The target is a protein containing a Cro/C1-type helix-turn-helix DNA-binding domain, and the sequence used here may be only part of it.

Target sequence: MDKYKINEYLYRLNVVEYSAARKIIPKVLDISLNTFHNYRNIKIDSETDIPYGIIRKLEILFDVKRGDLENFQLKGKDLKTLIYSEKGK

Its site is mostly helical and mixes aromatic, aliphatic, polar and positively charged side chains. Against it we set a 94-residue minibinder.

Starting design: MKGLILNIHVELTKDGIIKATADVYDPEDPSDEPIGYVGLQIDTKTGEYTLIKSELSVEEFLDVLEEVLETIREELGVTVEMDEDYNVVSVEIN

A model of the two together, with the target as the first chain:
Amino acid sequence: MDKYKINEYLYRLNVVEYSAARKIIPKVLDISLNTFHNYRNIKIDSETDIPYGIIRKLEILFDVKRGDLENFQLKGKDLKTLIYSEKGK
Amino acid sequence: MKGLILNIHVELTKDGIIKATADVYDPEDPSDEPIGYVGLQIDTKTGEYTLIKSELSVEEFLDVLEEVLETIREELGVTVEMDEDYNVVSVEIN
Repeated sequence: MDKYKINEYLYRLNVVEYSAARKIIPKVLDISLNTFHNYRNIKIDSETDIPYGIIRKLEILFDVKRGDLENFQLKGKDLKTLIYSEKGK
Repeated sequence: MKGLILNIHVELTKDGIIKATADVYDPEDPSDEPIGYVGLQIDTKTGEYTLIKSELSVEEFLDVLEEVLETIREELGVTVEMDEDYNVVSVEIN
């Protein structure tokens, strides 16, 4: 399973649209096409992340909401909870 | 195929459309830019098709196209035949 839904949105395109997207997206992101393919193929269990700025641009390009490209859920406590856990001991 | 690295995706949609995309890489430089693309789309209901080649020589295109057709056969159970001019002449669903 891919860590990001990039391939999912790309494969919704027809082959003509896909042909154009493969040239447009790397240009807009200011990355190589090979770097873009590496981002597409990050697996769900990988420690690798796409830079946040790139994710924001992809959200615009695919016309989706913040967080919609993520196939993972981050868990954690807010800072004040962590702070008061240490102090309340 | 001349040692090209391929990323091939094939799909048969619920509407009966075969879609195949192949991104092509040079194995001598697999971390750099992809060198080309082959796209094939076939409407199995009408027989209409689109074949796109980008940034490939004729020889590279033929090698990649052969792999695309084999991937369609293997993953979708569909045999696509082309004539010498690369027109789709039959589509058989197995």

All structures and effects on binding here are a model's predictions, not measurements.

The starting binder meets the target mainly through its strands. On the first, H9 rests against target Y11. On the second, K19 hydrogen-bonds to the target backbone at Y11 and L13, T21 lies against target Y18, D23 engages target Y18, R22 and R40, and Y25 meets target H37. Binder Y37, Q41 and I52 gather around target V15, while the loop residue E55 reaches target R22 and K23. Each candidate is made from the best design so far, called the template, and compared with it.

The first candidate carries E55N, and predicted binding goes down. In the template, this loop glutamate forms salt bridges with target R22 and K23. Asparagine is shorter and neutral, so lost charge pairing is a plausible cause. The model cannot place the candidate reliably, which leaves no new contacts to inspect.

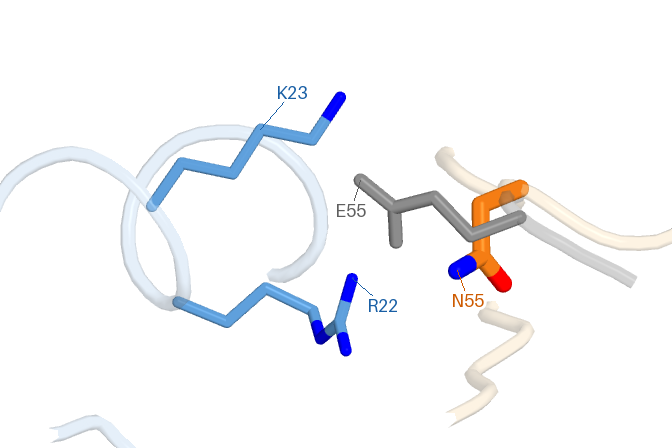
E55N is laid onto the template's pose near target R22 and K23, with the old side chain gray, the new one orange and the target's residues blue. In every panel, a dashed line is a polar contact in that particular model; the text goes by what most predictions agree on, which may be fewer bonds.

Next we try H9I+K19M+E33N; binding to the target drops, according to the model. Binder H9 lies against target Y11, K19 bonds to the target backbone, and loop residue E33 only grazes target L33. Methionine cannot donate lysine's hydrogen bonds, which may matter, but with three edits and no dependable pose we cannot assign the loss.

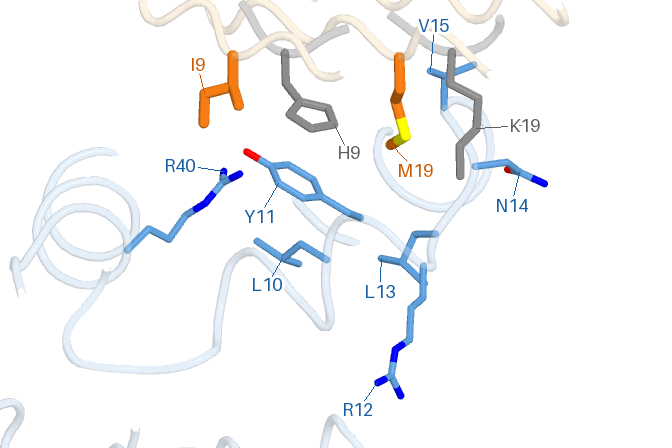
K19M and H9I are shown with target residues including Y11, L13 and N14.

The D23E+Y25N+L40W candidate is predicted to bind less tightly than the template. Binder D23 hydrogen-bonds to target Y18 and pairs with R22 and R40, Y25 packs against and bonds to target H37, and L40, on the third strand, just brushes target V15. Glutamate keeps the charge but moves it outward, asparagine removes a ring, and tryptophan adds bulk. Any of these could explain why no clear binding arrangement emerges.

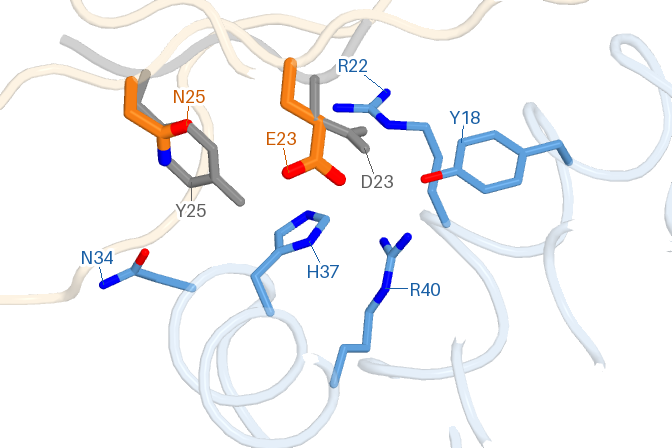
D23E and Y25N are laid onto the template's pose near target Y18, R22, H37 and R40.

With Q41I, the computed affinity for the target falls. On the binder's third strand, Q41 both touches target V15 and hydrogen-bonds to its backbone. Isoleucine might seem a natural neighbour for valine, but its side chain cannot make that bond. This is a likely cost, though the candidate's placement is too uncertain to confirm it.

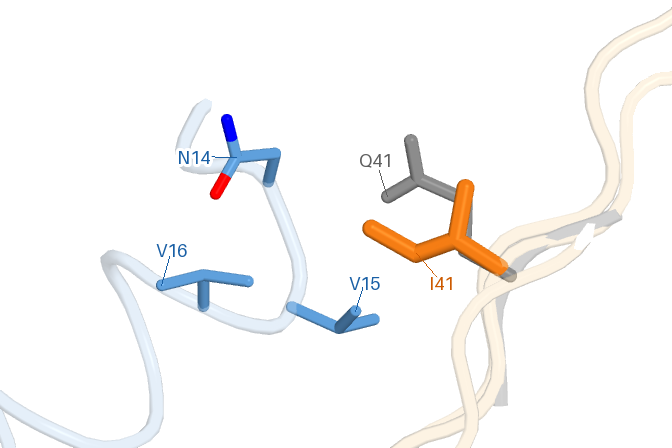
Q41I is laid onto the template's pose beside target N14, V15 and V16.

Introduced into the template, S31T produces no net change in predicted binding. The loop serine makes only glancing contact with target N34, and threonine finds no lasting partner. Little seems to be at stake, and the edit is not kept.

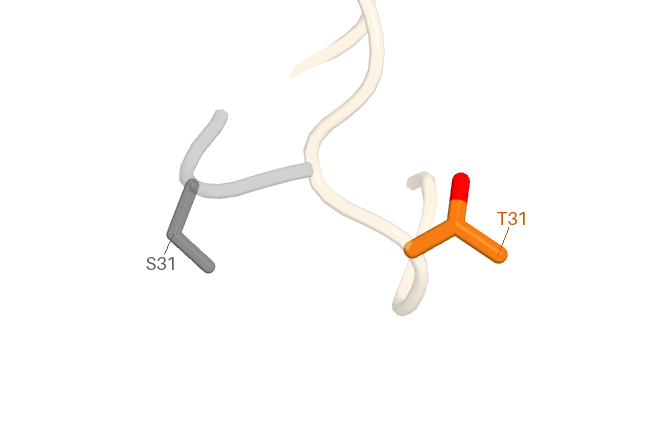
S31T is shown with the old binder laid onto the new pose and no target residue close enough to draw.

For Y25R, modelled binding goes down. The binder's tyrosine offers target H37 both a ring to pack against and a hydrogen bond. Arginine gives up the ring and brings positive charge toward a site that already holds arginines. Either could hurt, but the model offers no trustworthy pose to distinguish them. The starting design remains the template.

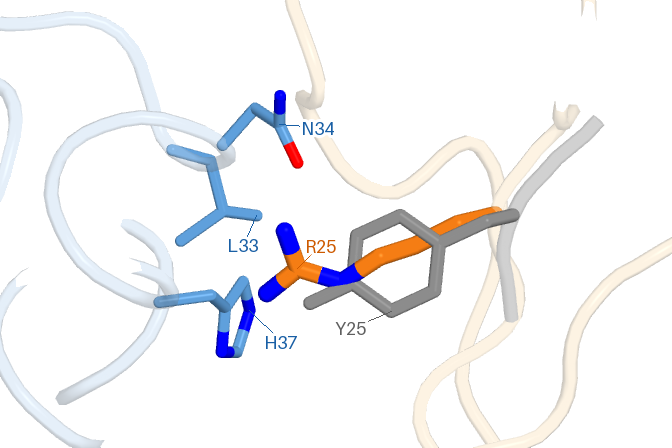
Y25R is laid onto the template's pose near target L33, N34 and H37.

We try N7Q; binding rises sharply in the model. On the first strand, binder N7 scarcely reaches target Y11 and R40. Glutamine carries the same amide one methylene farther out and hydrogen-bonds to target Y11 and N41, so the extra reach appears to suit this spot.

The effect also spreads. Binder Y25 gains a hydrogen bond to target N41, and the backbones of binder D26 and P27 bond to target N34 and N38, respectively. In exchange, binder P34 leaves target L33, and G36 loses its backbone bond to target R22. A small edit can thus rearrange contacts well beyond its own position. This candidate becomes the template.

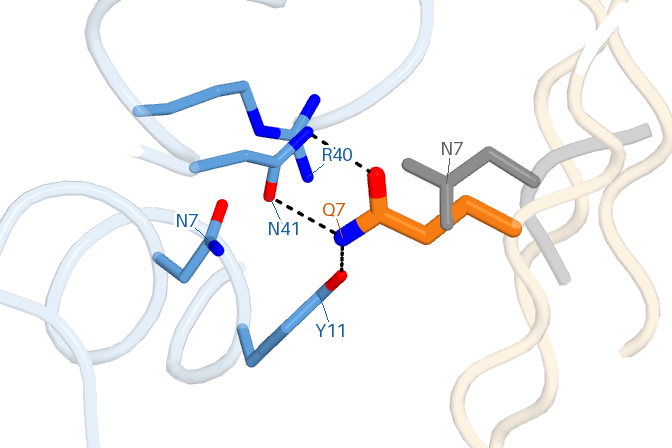
Binder edit N7Q is shown with the target's N7, Y11, R40 and N41.

The Q7S+Y25H+I52F candidate is expected to bind far less tightly than the template. Serine loses the bonds of Q7 and only skims target H37. Histidine still packs against H37 but lacks the bond to target N41. On the fourth strand, phenylalanine keeps contact with target S19 while giving up V15 and V16. The salt bridge from binder D23 to target R40 and the loop's bonds to target N34 and N38 also go, and contacts gained with target R22 and N14 do not compensate. The result fits a need for reach at position 7, without isolating it.

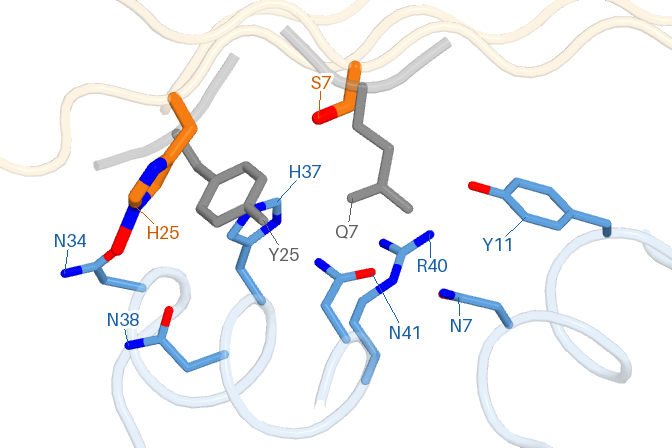
Y25H and Q7S are shown with target residues including Y11, H37 and N41.

With P27H, predicted affinity falls. The backbone of this loop proline bonds to target N38, whereas histidine holds no steady contact. Nearby, binder Y25 trades its bond to target N41 for one to R40, and D23 stops packing against target H37, although G36 regains its bond to target R22. Perhaps the bulkier side chain shifts the loop and its neighbours.

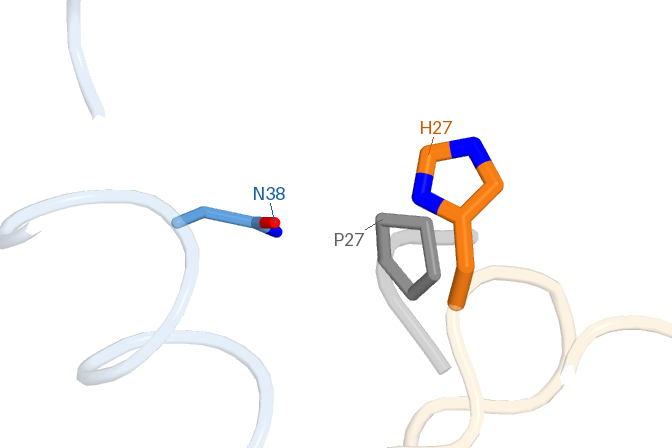
P27H is shown beside target N38.

Introduced into the template, D23Q+D26T+P27L produces a large loss in computed binding. Glutamine removes the charge with which binder D23 pairs with target R22 and R40, while the other edits alter loop residues whose backbones bond to target N34 and N38. Losing the salt bridges is an attractive explanation, but no credible pose results and the edits cannot be separated.

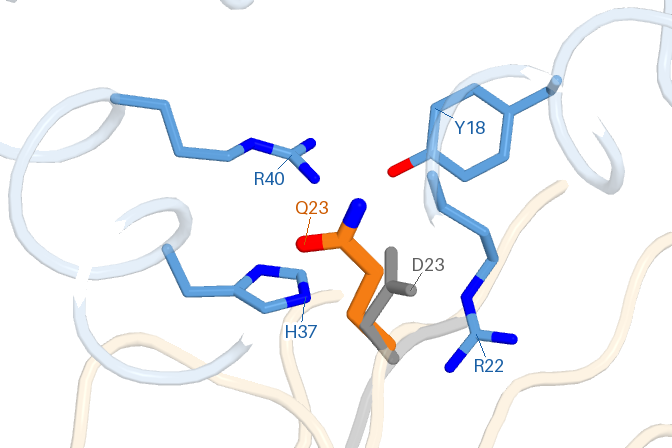
D23Q is laid onto the template's pose among target Y18, R22, H37 and R40.

For P30E, predicted binding stays put. This binder loop proline lies just within reach of target S32, and glutamate makes no persistent contact. An added negative charge seems to bring nothing when it has no partner.

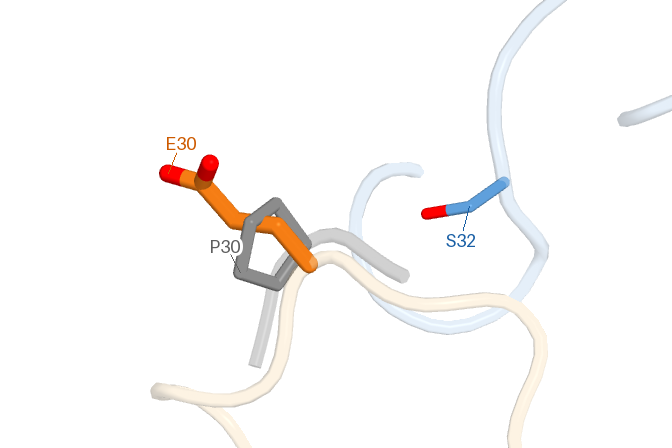
P30E is shown near target S32.

We try P30Q at the same position; binding holds steady in the model. Glutamine likewise replaces the faint touch on target S32 with nothing stable, suggesting that position 30 is peripheral. Neither edit is carried forward.

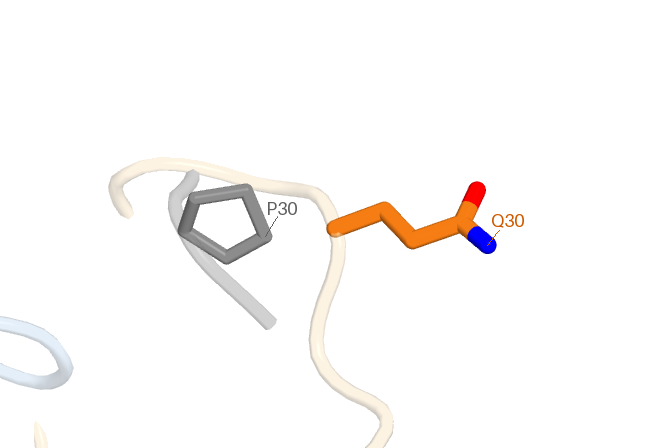
P30Q is shown with the old binder laid onto the new pose and no target residue within drawing range.

The S54E candidate is predicted to bind more tightly than the template. On the binder's fourth strand, serine hardly reaches target R22 and K23. Glutamate forms salt bridges with both and hydrogen-bonds to target S19, apparently supplying the length and charge this basic patch suits. Binder E55 gives up its bridge to target K23, and P27 loses its backbone bond to target N38, but the balance is favourable. S54E joins N7Q in the template.

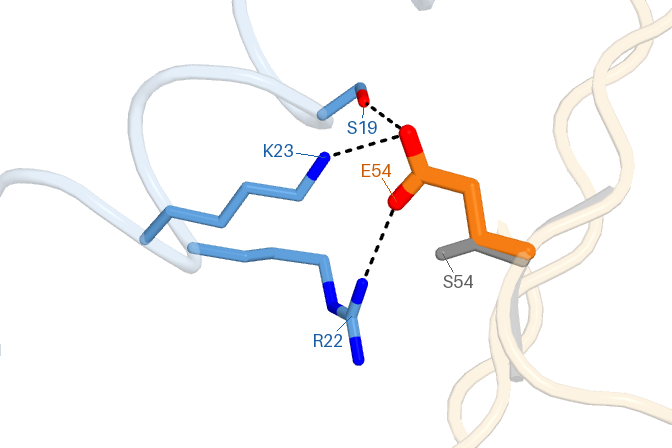
S54E is shown with target S19, R22 and K23.

With V58P, modelled affinity stays about where it was. The position lies in the binder's first helix, and neither residue keeps contact with the target. Proline often disturbs helices, but no binding penalty shows here. The template retains valine.

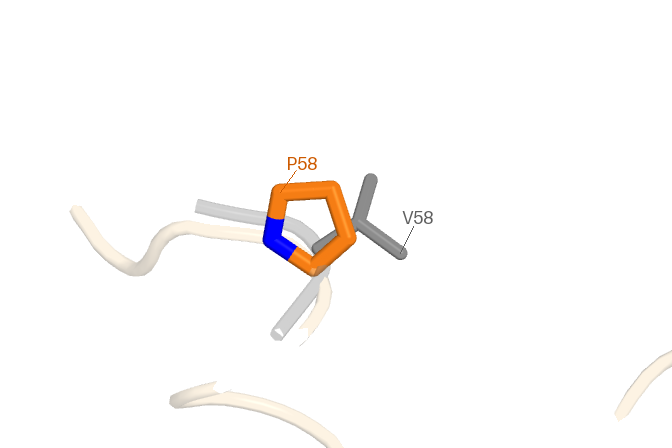
V58P is shown with no target residue near enough to draw.

Introduced into the template, K14S+P34S+I35S produces a gain in predicted binding. All three lie in binder loops, and positions 14 and 34 have no steady target contact before or after. I35 packs against target L33, N34 and H37 and makes a backbone bond to R22; S35 instead hydrogen-bonds to target N34. Binder D32 now packs against target L33 and bonds to its backbone, and P27 recovers its bond to target N38. The serines may let the loop settle differently, though no single edit can take the credit. All three enter the template.

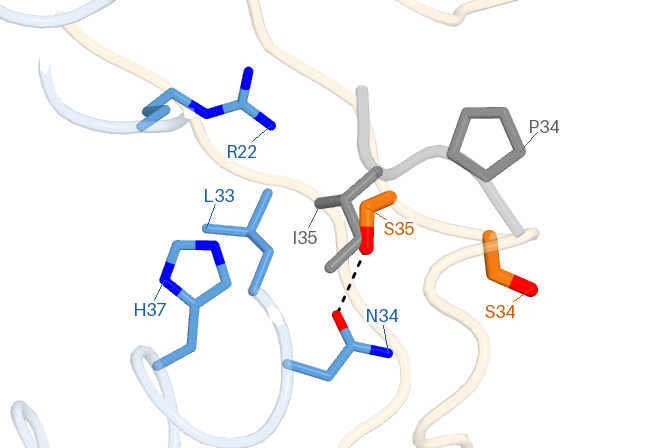
I35S and P34S are shown with target R22, L33, N34 and H37.

For L62A, computed binding stays put. Neither leucine nor alanine at this position in the binder's first helix engages the target, which fits the lack of effect. The edit is left out.

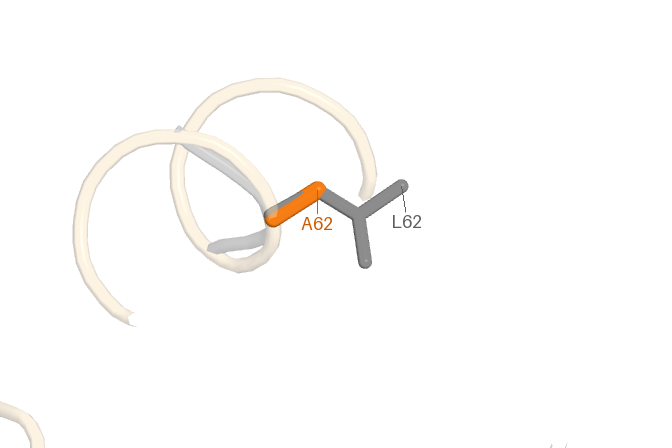
L62A is shown with no target residue close enough to appear.

We try P27S; binding holds steady, according to the model. Serine preserves the backbone bond to target N38, and binder P30 gains a backbone bond to target S32 without a clear benefit. Proline itself therefore seems dispensable, and the earlier loss with histidine may reflect size or shape. The template keeps P27.

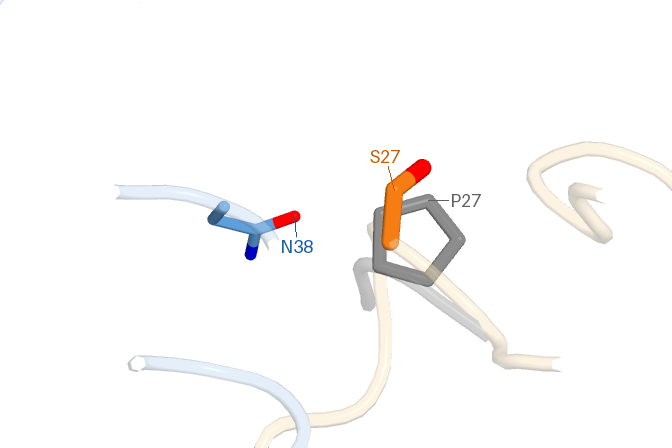
P27S is shown next to target N38.

The best design overall carries N7Q+K14S+P34S+I35S+S54E. It is predicted to bind far better than the starting design, and its interface is modelled with confidence.

Final design: MKGLILQIHVELTSDGIIKATADVYDPEDPSDESSGYVGLQIDTKTGEYTLIKEELSVEEFLDVLEEVLETIREELGVTVEMDEDYNVVSVEIN

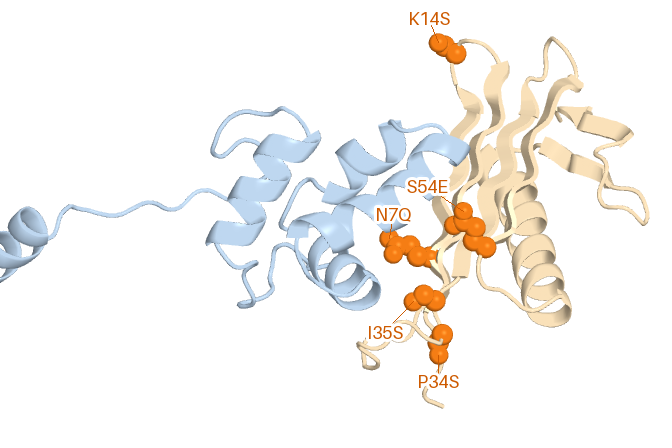
The final complex is shown with the target pale blue, the binder pale orange and the side chains that differ from the start as orange spheres.

Against this target, the predictions favour a strand face whose polar side chains are long enough to reach their partners. Binder position 7 prefers glutamine, linking target Y11 and N41. Acids belong where they meet the target's basic residues: D23 with R22 and R40, and E54 with R22 and K23. Binder Y25 supplies a ring for target H37 and a hydrogen bond for N41, while Q41 supplies an amide for the backbone of target V15. Binder H9, K19, T21, Y37, T50 and I52 add packing and bonds to the target backbone, though none is tested alone.

In the binder loop from 26 to 35, the predictions favour backbone and small polar groups meeting target L33, N34 and N38, with proline or serine at 27. Binder positions 30, 31, 58 and 62 tolerate the edits tried but gain nothing from them. The edits to avoid, on these predictions, are those that neutralise an acid paired with the basic patch, exchange a hydrogen-bonding side chain for a purely hydrophobic one, replace the tyrosine at 25, or put a bulky residue at 27.